# A nanobody against maestro heat-like repeat-containing protein family member 7

The target is maestro heat-like repeat-containing protein family member 7 from Galliformes.

Target sequence, possibly a single domain: MDAVLWYKKGNIKETVHSVLLPLLFHMSDETPSVAQASGEALVACAKFLKWKELKQRAREEYIAAIRRCLLHQDKRTVEGYLWQSLPYLKDSQTSIRCEAVTFISEPNPRVPLWALPWQQ

Starting nanobody, numbered sequentially along the chain: QVQLVESGGGLVQSGDSLRLSCTASGRSIIDMSMGWYRQAPGKRRELVADITMFDNTDYADSVKGRFTISRDNTKDTVYLQMNSLKPEDTAVYYCNALVYFSDEDYWGKGTQVTVSS

Here is the predicted structure of the unmutated complex.
């Protein structure tokens, strides 16, 4: 049971937001049990955030739609996801490296491609 | 917790330059978006300039070409170079920092800039 204090919900909300991108990438984990657990955790996070569209797309395991949900957030949030994705370009798993490249390369209206650290 | 301290404000004449500094303590600024806002008496606080964690900058139309925002992550400091100051630039200038995914911004206490004609 998650004991969320009403006056501290913002800190917990920040933590939940901070794990959405890692969970999305690990839905493509080479280990099937990790991929399944990541998808289930993403549904639970979306439920906590009351984010109906994300919850629906996560239940469908529709990775491209989940990625679009994250990239269509406000500019500062999308910048946070893009910052988090950079280390995954060197992940040991090819599937996760591919997801990171796809995430960073996908056109979005918030952060222009030229604004990213393209030389990493 | 992040604390922001502004400095560099003062009284200057039209056409002069000032450089504002904002130093953060409590955590590194490397993953923060930071900015300068200003508020004149009786007016809304308005964005002057911001700089993202990727070093992308944006400016209010009224200051483009005159003001430059920059950051020095090694000193945890963001700067606003204000050139060709005008009386309408008179305001309290506030430093702002956003840690991504946060519900709330961090704000400094502000520094007064007064430009006399």
């Amino acid at each position: 049971m998650d004991a969320v204090l009403w006056y501290k919900k913002g800190n917990i909300k920040e933590t939940v937001h901070s794990v959405l991108l890692p969970l999305l990438f690990h839905m493509s984990d080479e280990t099937p049990s990790v991929a399944q657990a990541s998808g289930e955790a993403l549904v639970a996070c979306a439920k906590f955030l009351k984010w109906k569209e994300l919850k629906q797309r996560a239940r469908e395991e529709y990775i491209a739609a989940i990625r679009r949900c994250l990239l269509h957030q406000d500019k500062r949030t999308v910048e946070g996801y893009l910052w988090q994705s950079l280390p995954y370009l060197k992940d040991s798993q090819t599937s996760i490296r591919c997801e990171a490249v796809t995430f960073i390369s996908e056109p979005n209206p918030r952060v222009p491609l030229w604004a990213l650290p393209w030389q990493q | 917790q992040v604390q922001l301290v502004e400095s560099g404000g003062g009284l200057v004449q039209s056409g002069d330059s000032l450089r504002l500094s904002c130093t953060a303590s409590g955590r590194s600024i490397i993953d923060m978006s930071m900015g300068w806002y200003r508020q004149a008496p009786g007016k809304r606080r308005e964005l002057v300039a911001d700089i993202t964690m990727f070093d992308n900058t944006d400016y209010a139309d009224s200051v483009k070409g005159r003001f430059t925002i920059s950051r020095d992550n090694t000193k945890d400091t963001v700067y606003l170079q204000m050139n060709s100051l005008k009386p309408e630039d008179t305001a309290v200038y506030y430093c702002n920092a956003l840690v991504y995914f946060s519900d709330e911004d961090y704000w400094g206490k502000g520094t007064q800039v007064t430009v006399s004609s």

All structures and binding outcomes here are predictions, and none has been measured.

Trial 1. The effect of p.Phe54Trp on predicted binding is negative. In the starting design, which is the first template, Phe54 of CDR2 lies against target Glu79, Leu82, Trp83 and Pro117. With tryptophan there, the binder cannot be placed reliably, perhaps because the larger ring does not fit. The template keeps Phe54.

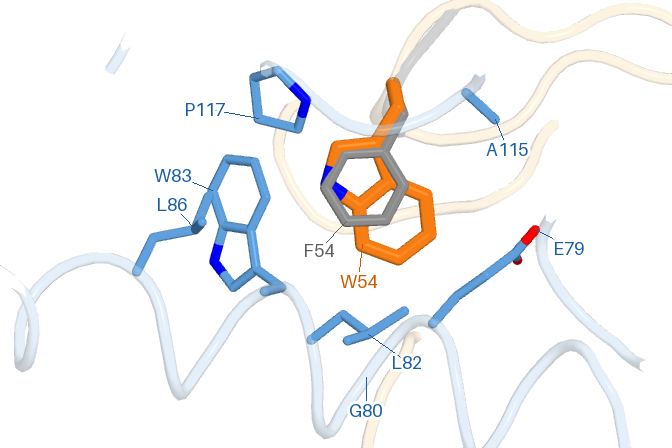
The p.Phe54Trp variant is laid onto the template's pose, with the old side chain gray, the new one orange, and target residues including Leu82, Trp83 and Pro117 blue. Dashes in these pictures mark polar contacts in a single prediction; the text counts only contacts that most of the models share.

Trial 2. The pair p.Asn56Arg and p.Phe101Trp is worth a look, because it is predicted to impair binding. Asn56 of CDR2 hydrogen-bonds to the backbone of target Ala115, while Phe101 of CDR3 nestles among target Glu14, His17, Ser18, Thr77, Gly80, Tyr81 and Gln84. The variant has no dependable pose. Both replacements add bulk, so crowding at either site is possible, and neither is kept.

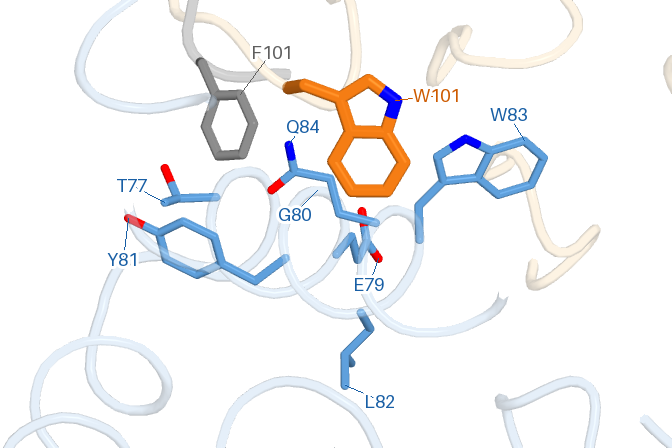
The p.Phe101Trp substitution is overlaid on the template's pose beside target Thr77, Gly80, Tyr81 and Gln84.

Trial 3. According to the prediction, p.Met53Pro makes the binder better at holding the target. Both residues at this CDR2 position rest on target Trp83. Binder Tyr100 gains contact with target Glu79, while binder Asp103 loses a backbone hydrogen bond to target Glu14 and binder Asp105 its salt bridge to target Arg76. These changes do not obviously explain the gain, though proline may steady the loop. Pro53 enters the template.

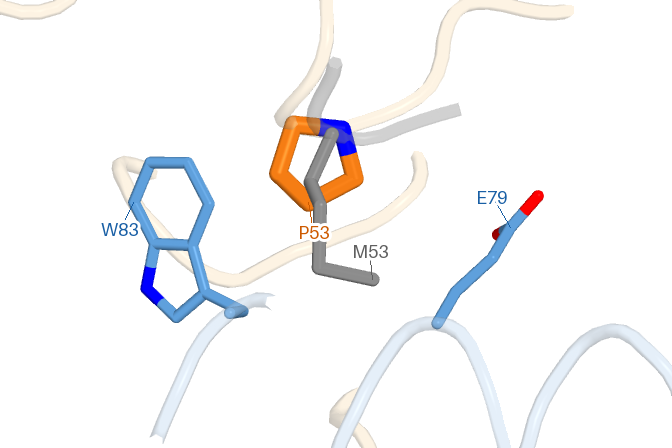
The p.Met53Pro substitution is shown with target Glu79 and Trp83.

Trial 4. The computed effect of p.Phe54Leu on binding is negative. In the current template, Phe54 touches target Leu82, Trp83, Leu116 and Pro117, whereas leucine reaches only Trp83 and Pro117. In this pose, the smaller side chain seems to cover too little of the hydrophobic patch. Phe54 stays.

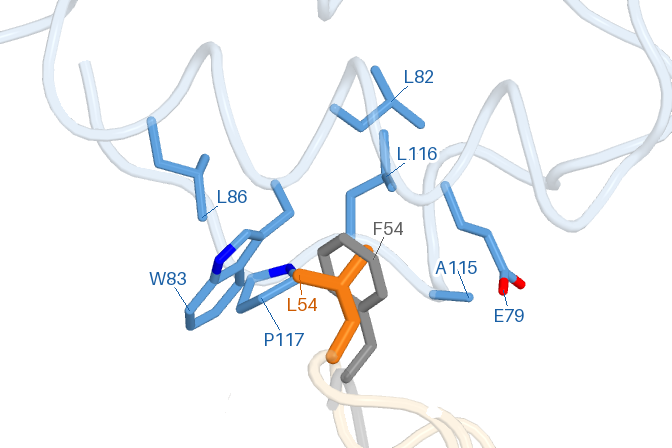
The p.Phe54Leu substitution is shown with target Leu82, Trp83, Leu116 and Pro117.

Trial 5. The substitution p.Glu104Asp is worth a look, because it leaves predicted binding about where it was. Glu104 of CDR3 has no lasting contact with the target. The shorter aspartate sits near the like charge of target Glu14, apparently at little cost. The template is unchanged.

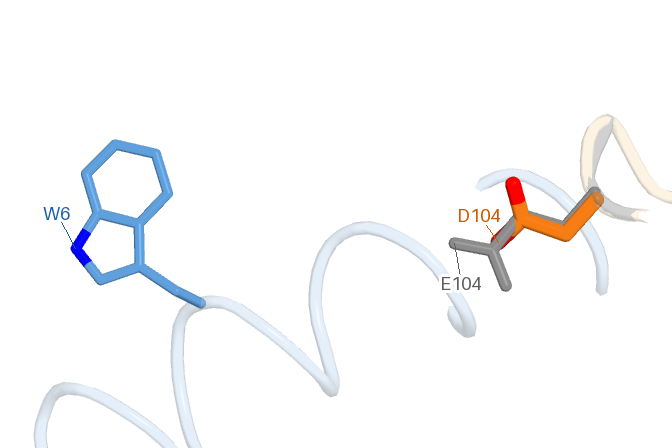
The p.Glu104Asp substitution is shown with target Trp6.

Trial 6. As modelled, p.Thr52Tyr makes the binder no better or worse at holding the target. Thr52 of CDR2 only grazes target Glu79, while tyrosine lies against target Trp83 and Pro117 in a shifted pose. Binder Asn56 and Tyr100 gain interactions with Trp83 as binder Asp31 loses its own, and binder Phe54 trades target Leu82 for Pro87. Gains and losses plausibly cancel, and the tyrosine is not kept.

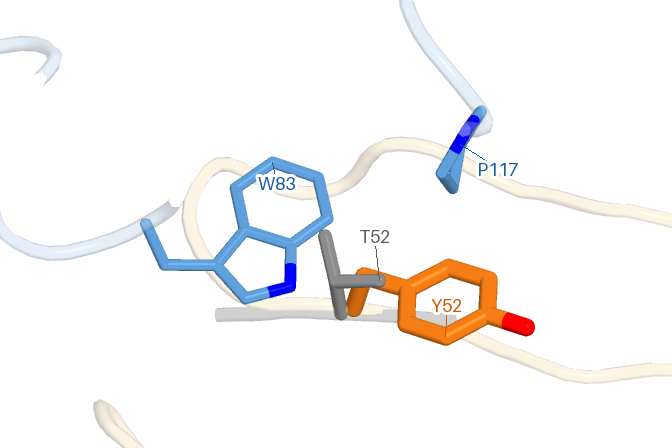
The p.Thr52Tyr substitution is shown with target Trp83 and Pro117, the old binder laid onto the new pose.

Trial 7. The effect of p.Val99Arg on predicted binding is positive. Val99 of CDR3 makes a backbone hydrogen bond to target Arg76. Arginine preserves it and adds a salt bridge to target Glu14. A long, positively charged side chain reaching this acid is the likely source of the gain, and Arg99 joins the template.

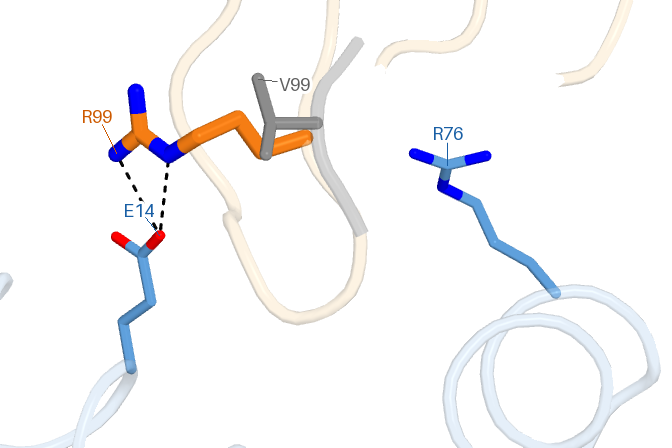
The p.Val99Arg substitution is shown with target Glu14 and Arg76.

Trial 8. The pair p.Ser33Ile and p.Thr52Ser merits a look, because it is predicted to improve binding. In CDR1, a hydrogen bond from Ser33 to target Arg76 gives way to packing by isoleucine. In CDR2, Ser52 hydrogen-bonds to target Glu79, which threonine only brushed. The pose shifts, and Arg76 exchanges its contacts with binder Leu98 for a salt bridge to binder Asp50 and a backbone hydrogen bond with binder Asn56. Binder Phe54 reaches target Ala115, while binder Ile30 draws back from target Trp83. The credit cannot be divided, and both substitutions are carried forward.

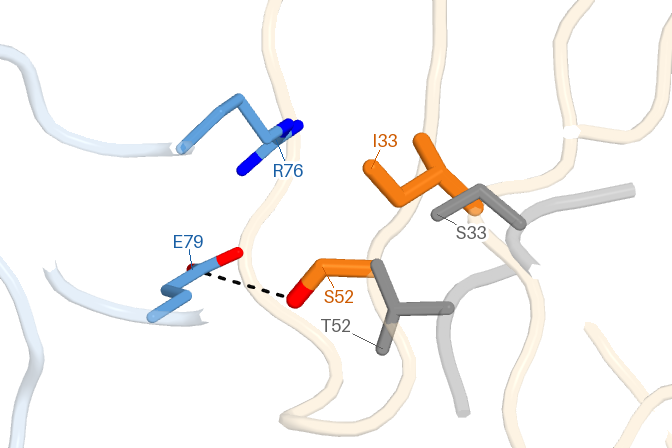
The p.Ser33Ile and p.Thr52Ser substitutions are shown with target Arg76 and Glu79.

Trial 9. According to the prediction, p.Phe54Leu with p.Asp105His makes the binder better at holding the target. Leu54 keeps target Glu79, Trp83 and Pro117 but gives up Leu82, Ala115 and Leu116. Position 105 of CDR3 has no persistent contact before or after. Binder Asn56 now leans on Glu79, the salt bridge from binder Arg99 to target Glu14 is seen again, and binder Tyr100 meets target Arg76 while losing a hydrogen bond to Glu79. Leucine alone was unfavorable in trial 4, so the difference may lie in His105, the altered template, or both. Both substitutions enter the template.

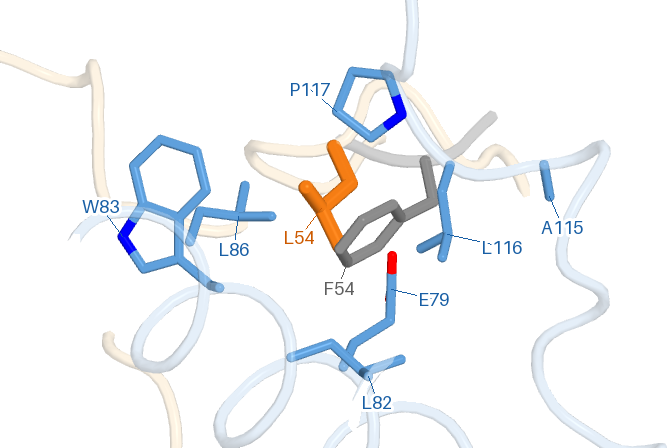
The p.Phe54Leu substitution is shown among target Glu79, Leu82, Trp83, Ala115, Leu116 and Pro117.

Trial 10. The modelled effect of p.Ile30Thr with p.Asp31Pro on binding is neutral. These CDR1 neighbors swap roles at target Trp83: position 30 goes from a glancing touch to full contact, and position 31 does the reverse. The target's ring may be about equally covered either way. Neither substitution is kept.

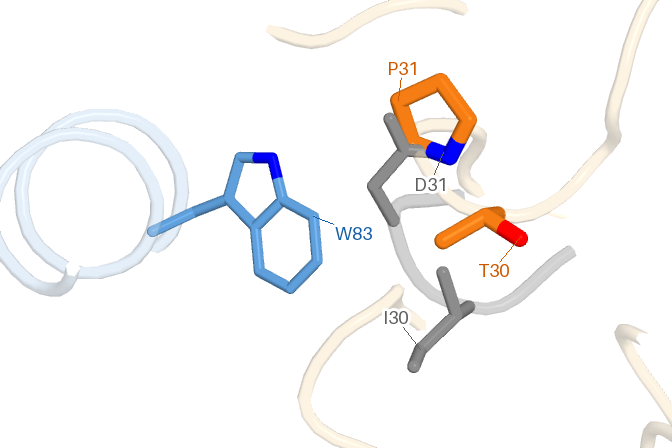
The p.Ile30Thr and p.Asp31Pro substitutions are shown with target Trp83.

Trial 11. The substitution p.Phe101Leu is worth a look, because it severely impairs predicted binding. Phe101 spans target His17, Ser18, Thr77, Gly80, Tyr81 and Gln84, of which leucine retains only Thr77, Gly80 and Tyr81. Binder Tyr100 also loses target Arg76, and binder Glu104 approaches the like charge of target Glu14. Leucine is hydrophobic too, which suggests that the reach and flat shape of the ring matter. The template keeps Phe101.

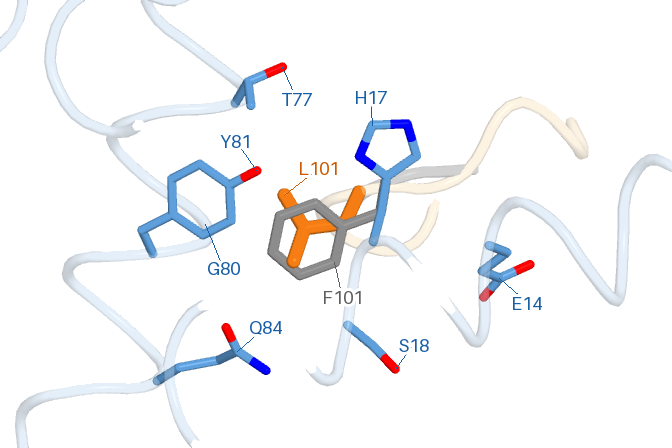
The p.Phe101Leu substitution is shown with target His17, Ser18, Thr77, Gly80, Tyr81 and Gln84.

Trial 12. As computed, p.Ser52His with p.Leu54Gly makes the binder far worse at holding the target. His52 still hydrogen-bonds to target Glu79, but Gly54 loses leucine's packing on target Glu79 and Pro117 and scarcely reaches Trp83. In the shifted pose, binder Asp31 leaves Trp83 and binder Asp50 and Asn56 lose their bonds to target Arg76, although binder Leu98 and Arg99 gain some packing. The missing side chain is a plausible cause, but the bulkier histidine may contribute. Both are set aside.

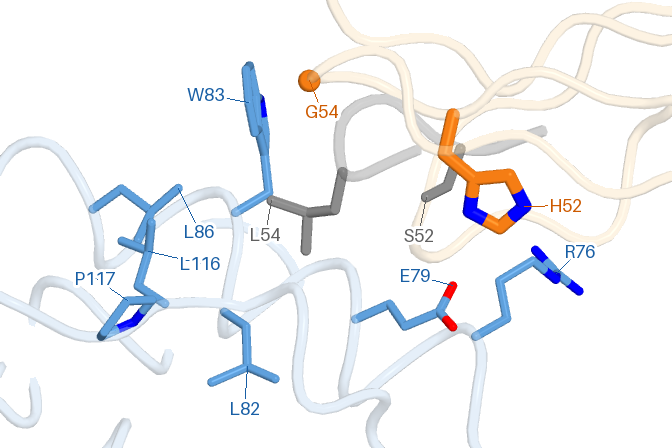
The p.Ser52His and p.Leu54Gly substitutions are shown with target Arg76, Glu79, Trp83 and Pro117.

Trial 13. The effect of p.Pro53Met with p.Asn56Ser on predicted binding is negative. Met53 still rests on target Trp83. Ser56 hydrogen-bonds to target Lys75 and Glu79, but lacks asparagine's packing on Glu79 and its backbone hydrogen bond to target Arg76. Among other rearrangements, binder Tyr100 trades Arg76 and Glu79 for target Gln84, and binder Ser102 leaves target Glu14. The result fits the benefit of proline in trial 3, though Ser56 may share responsibility. The template stands.

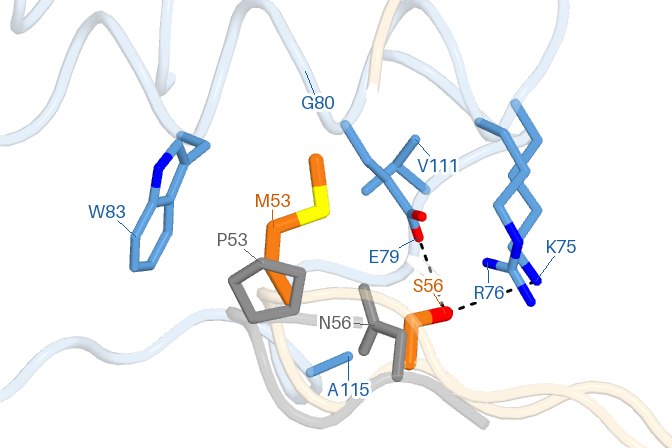
The p.Pro53Met and p.Asn56Ser substitutions are shown with target Lys75, Arg76, Glu79 and Trp83.

Trial 14. The substitution p.Phe101Lys merits a look, because it is expected to impair binding greatly. A flexible, charged chain replaces the ring seated against target His17, Gly80, Tyr81 and their neighbors, and no trustworthy pose emerges. Lysine probably cannot reproduce that packing, and burying its charge would be costly. Phe101 stays.

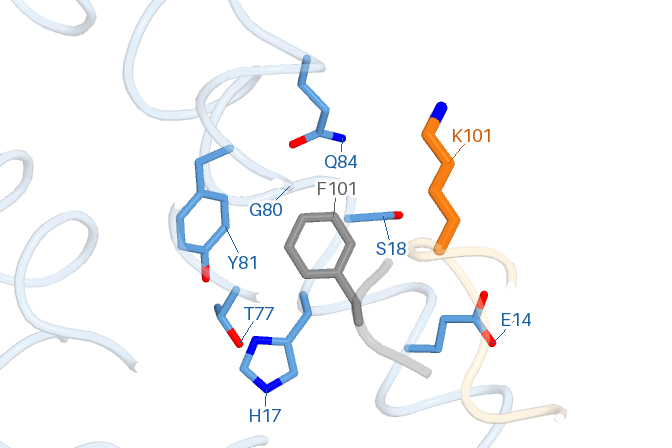
The p.Phe101Lys variant is laid onto the template's pose beside target His17, Ser18, Gly80 and Tyr81.

Trial 15. According to the prediction, p.Asp31Tyr with p.Tyr100Ala makes the binder far worse at holding the target. In the template, Asp31 touches target Trp83, and Tyr100 of CDR3 stretches across target Arg76, Glu79, Gly80 and Trp83. The variant cannot be positioned with confidence. Losing that broad aromatic surface could account for this, but crowding by Tyr31 cannot be excluded. Neither is kept.

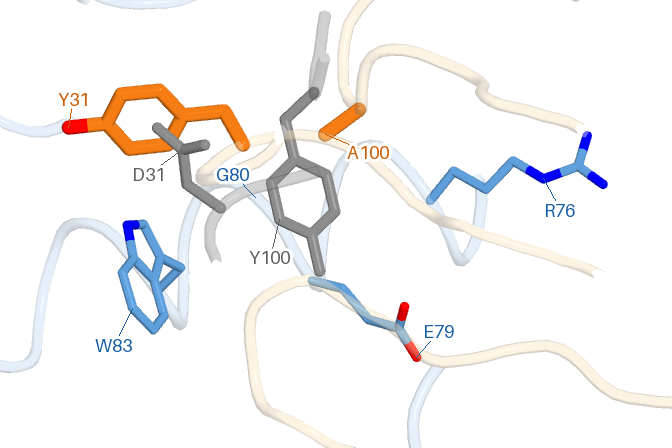
The p.Asp31Tyr and p.Tyr100Ala substitutions are shown with target Arg76, Glu79, Gly80 and Trp83.

Trial 16. The computed effect of p.Ile33Lys with p.Ser102Ile on binding is strongly negative. The template sets Ile33 against target Arg76 and Ser102 of CDR3 against target Glu14, while the variant's placement is uncertain. Lysine could repel the arginine, and isoleucine could crowd the glutamate or screen it from water. The trial does not distinguish these possibilities, and the template is unchanged.

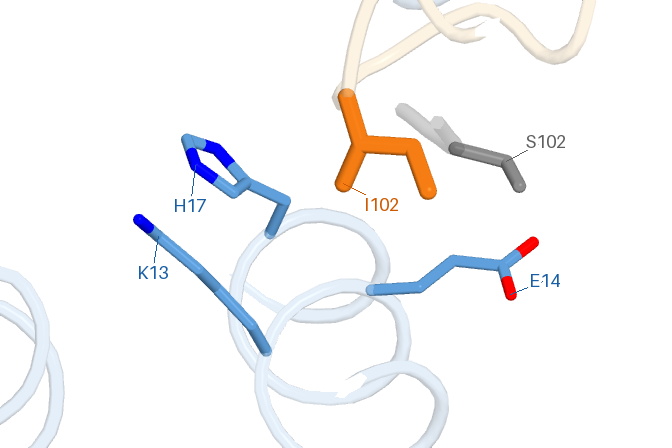
The p.Ser102Ile substitution is shown with target Lys13, Glu14 and His17.

Trial 17. The substitution p.Ile33Pro is worth a look, because it sharply impairs predicted binding. Proline still touches target Arg76, and binder Leu98 joins it. However, binder Asp58 loses its salt bridge to Arg76, and binder Asn56 loses both its backbone hydrogen bond to that arginine and its packing on target Glu79. Proline restricts the backbone and lacks an amide hydrogen, so it may distort the support for this polar network. Ile33 stays.

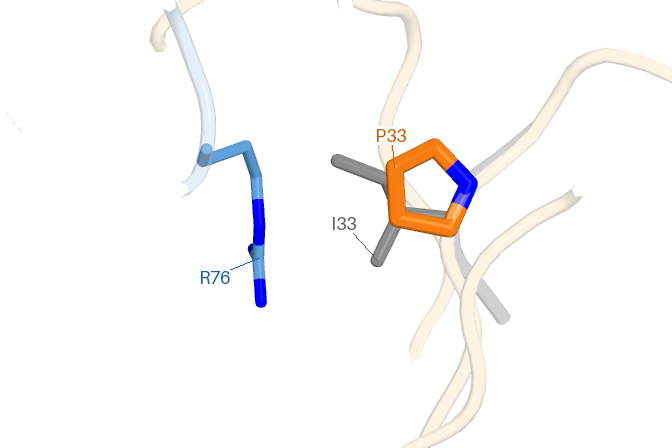
The p.Ile33Pro substitution is shown with target Arg76.

The best design overall is the template established in trial 9, carrying p.Ser33Ile, p.Thr52Ser, p.Met53Pro, p.Phe54Leu, p.Val99Arg and p.Asp105His. It is predicted to bind far better than the starting nanobody, and its interface is modelled with confidence.

Final sequence: QVQLVESGGGLVQSGDSLRLSCTASGRSIIDMIMGWYRQAPGKRRELVADISPLDNTDYADSVKGRFTISRDNTKDTVYLQMNSLKPEDTAVYYCNALRYFSDEHYWGKGTQVTVSS

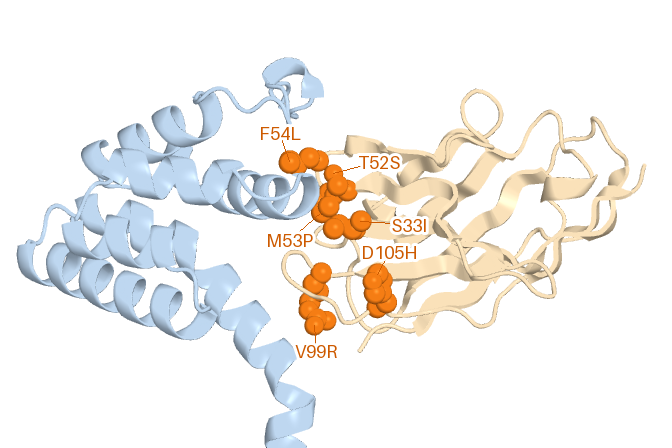
The whole final complex is shown with the target pale blue, the binder pale orange, and the side chains that differ from the start as orange spheres.

The predictions favor a binder that covers the target's helical surface from Lys75 to Gln84, with aromatic CDR3 residues at the center. Binder Phe101 lies over target Gly80 and Tyr81 and extends to His17 and Ser18, while binder Tyr100 runs from target Arg76 to Trp83. Beside them, arginine at binder position 99 supplies a positive charge for target Glu14.

Around target Arg76 and Glu79, the favored arrangement combines nonpolar packing from binder Ile33 with hydrogen bonds from the small polar residues Ser52 and Asn56. Binder Asp50 and Asp58 pair with Arg76, and Asp58 also with target Lys75. Target Trp83 is met by binder Asp31, Pro53 and a hydrophobic residue at position 54. The preference there depends on context: phenylalanine fares better in an early template, and leucine is favored in a later one together with His105.

The predictions argue against leucine or lysine at binder position 101, proline at 33 and, at least in the starting design, tryptophan at 54. They also discourage stripping the side chains from positions 54 and 100 or placing a positive charge at 33, although that evidence comes only from paired substitutions.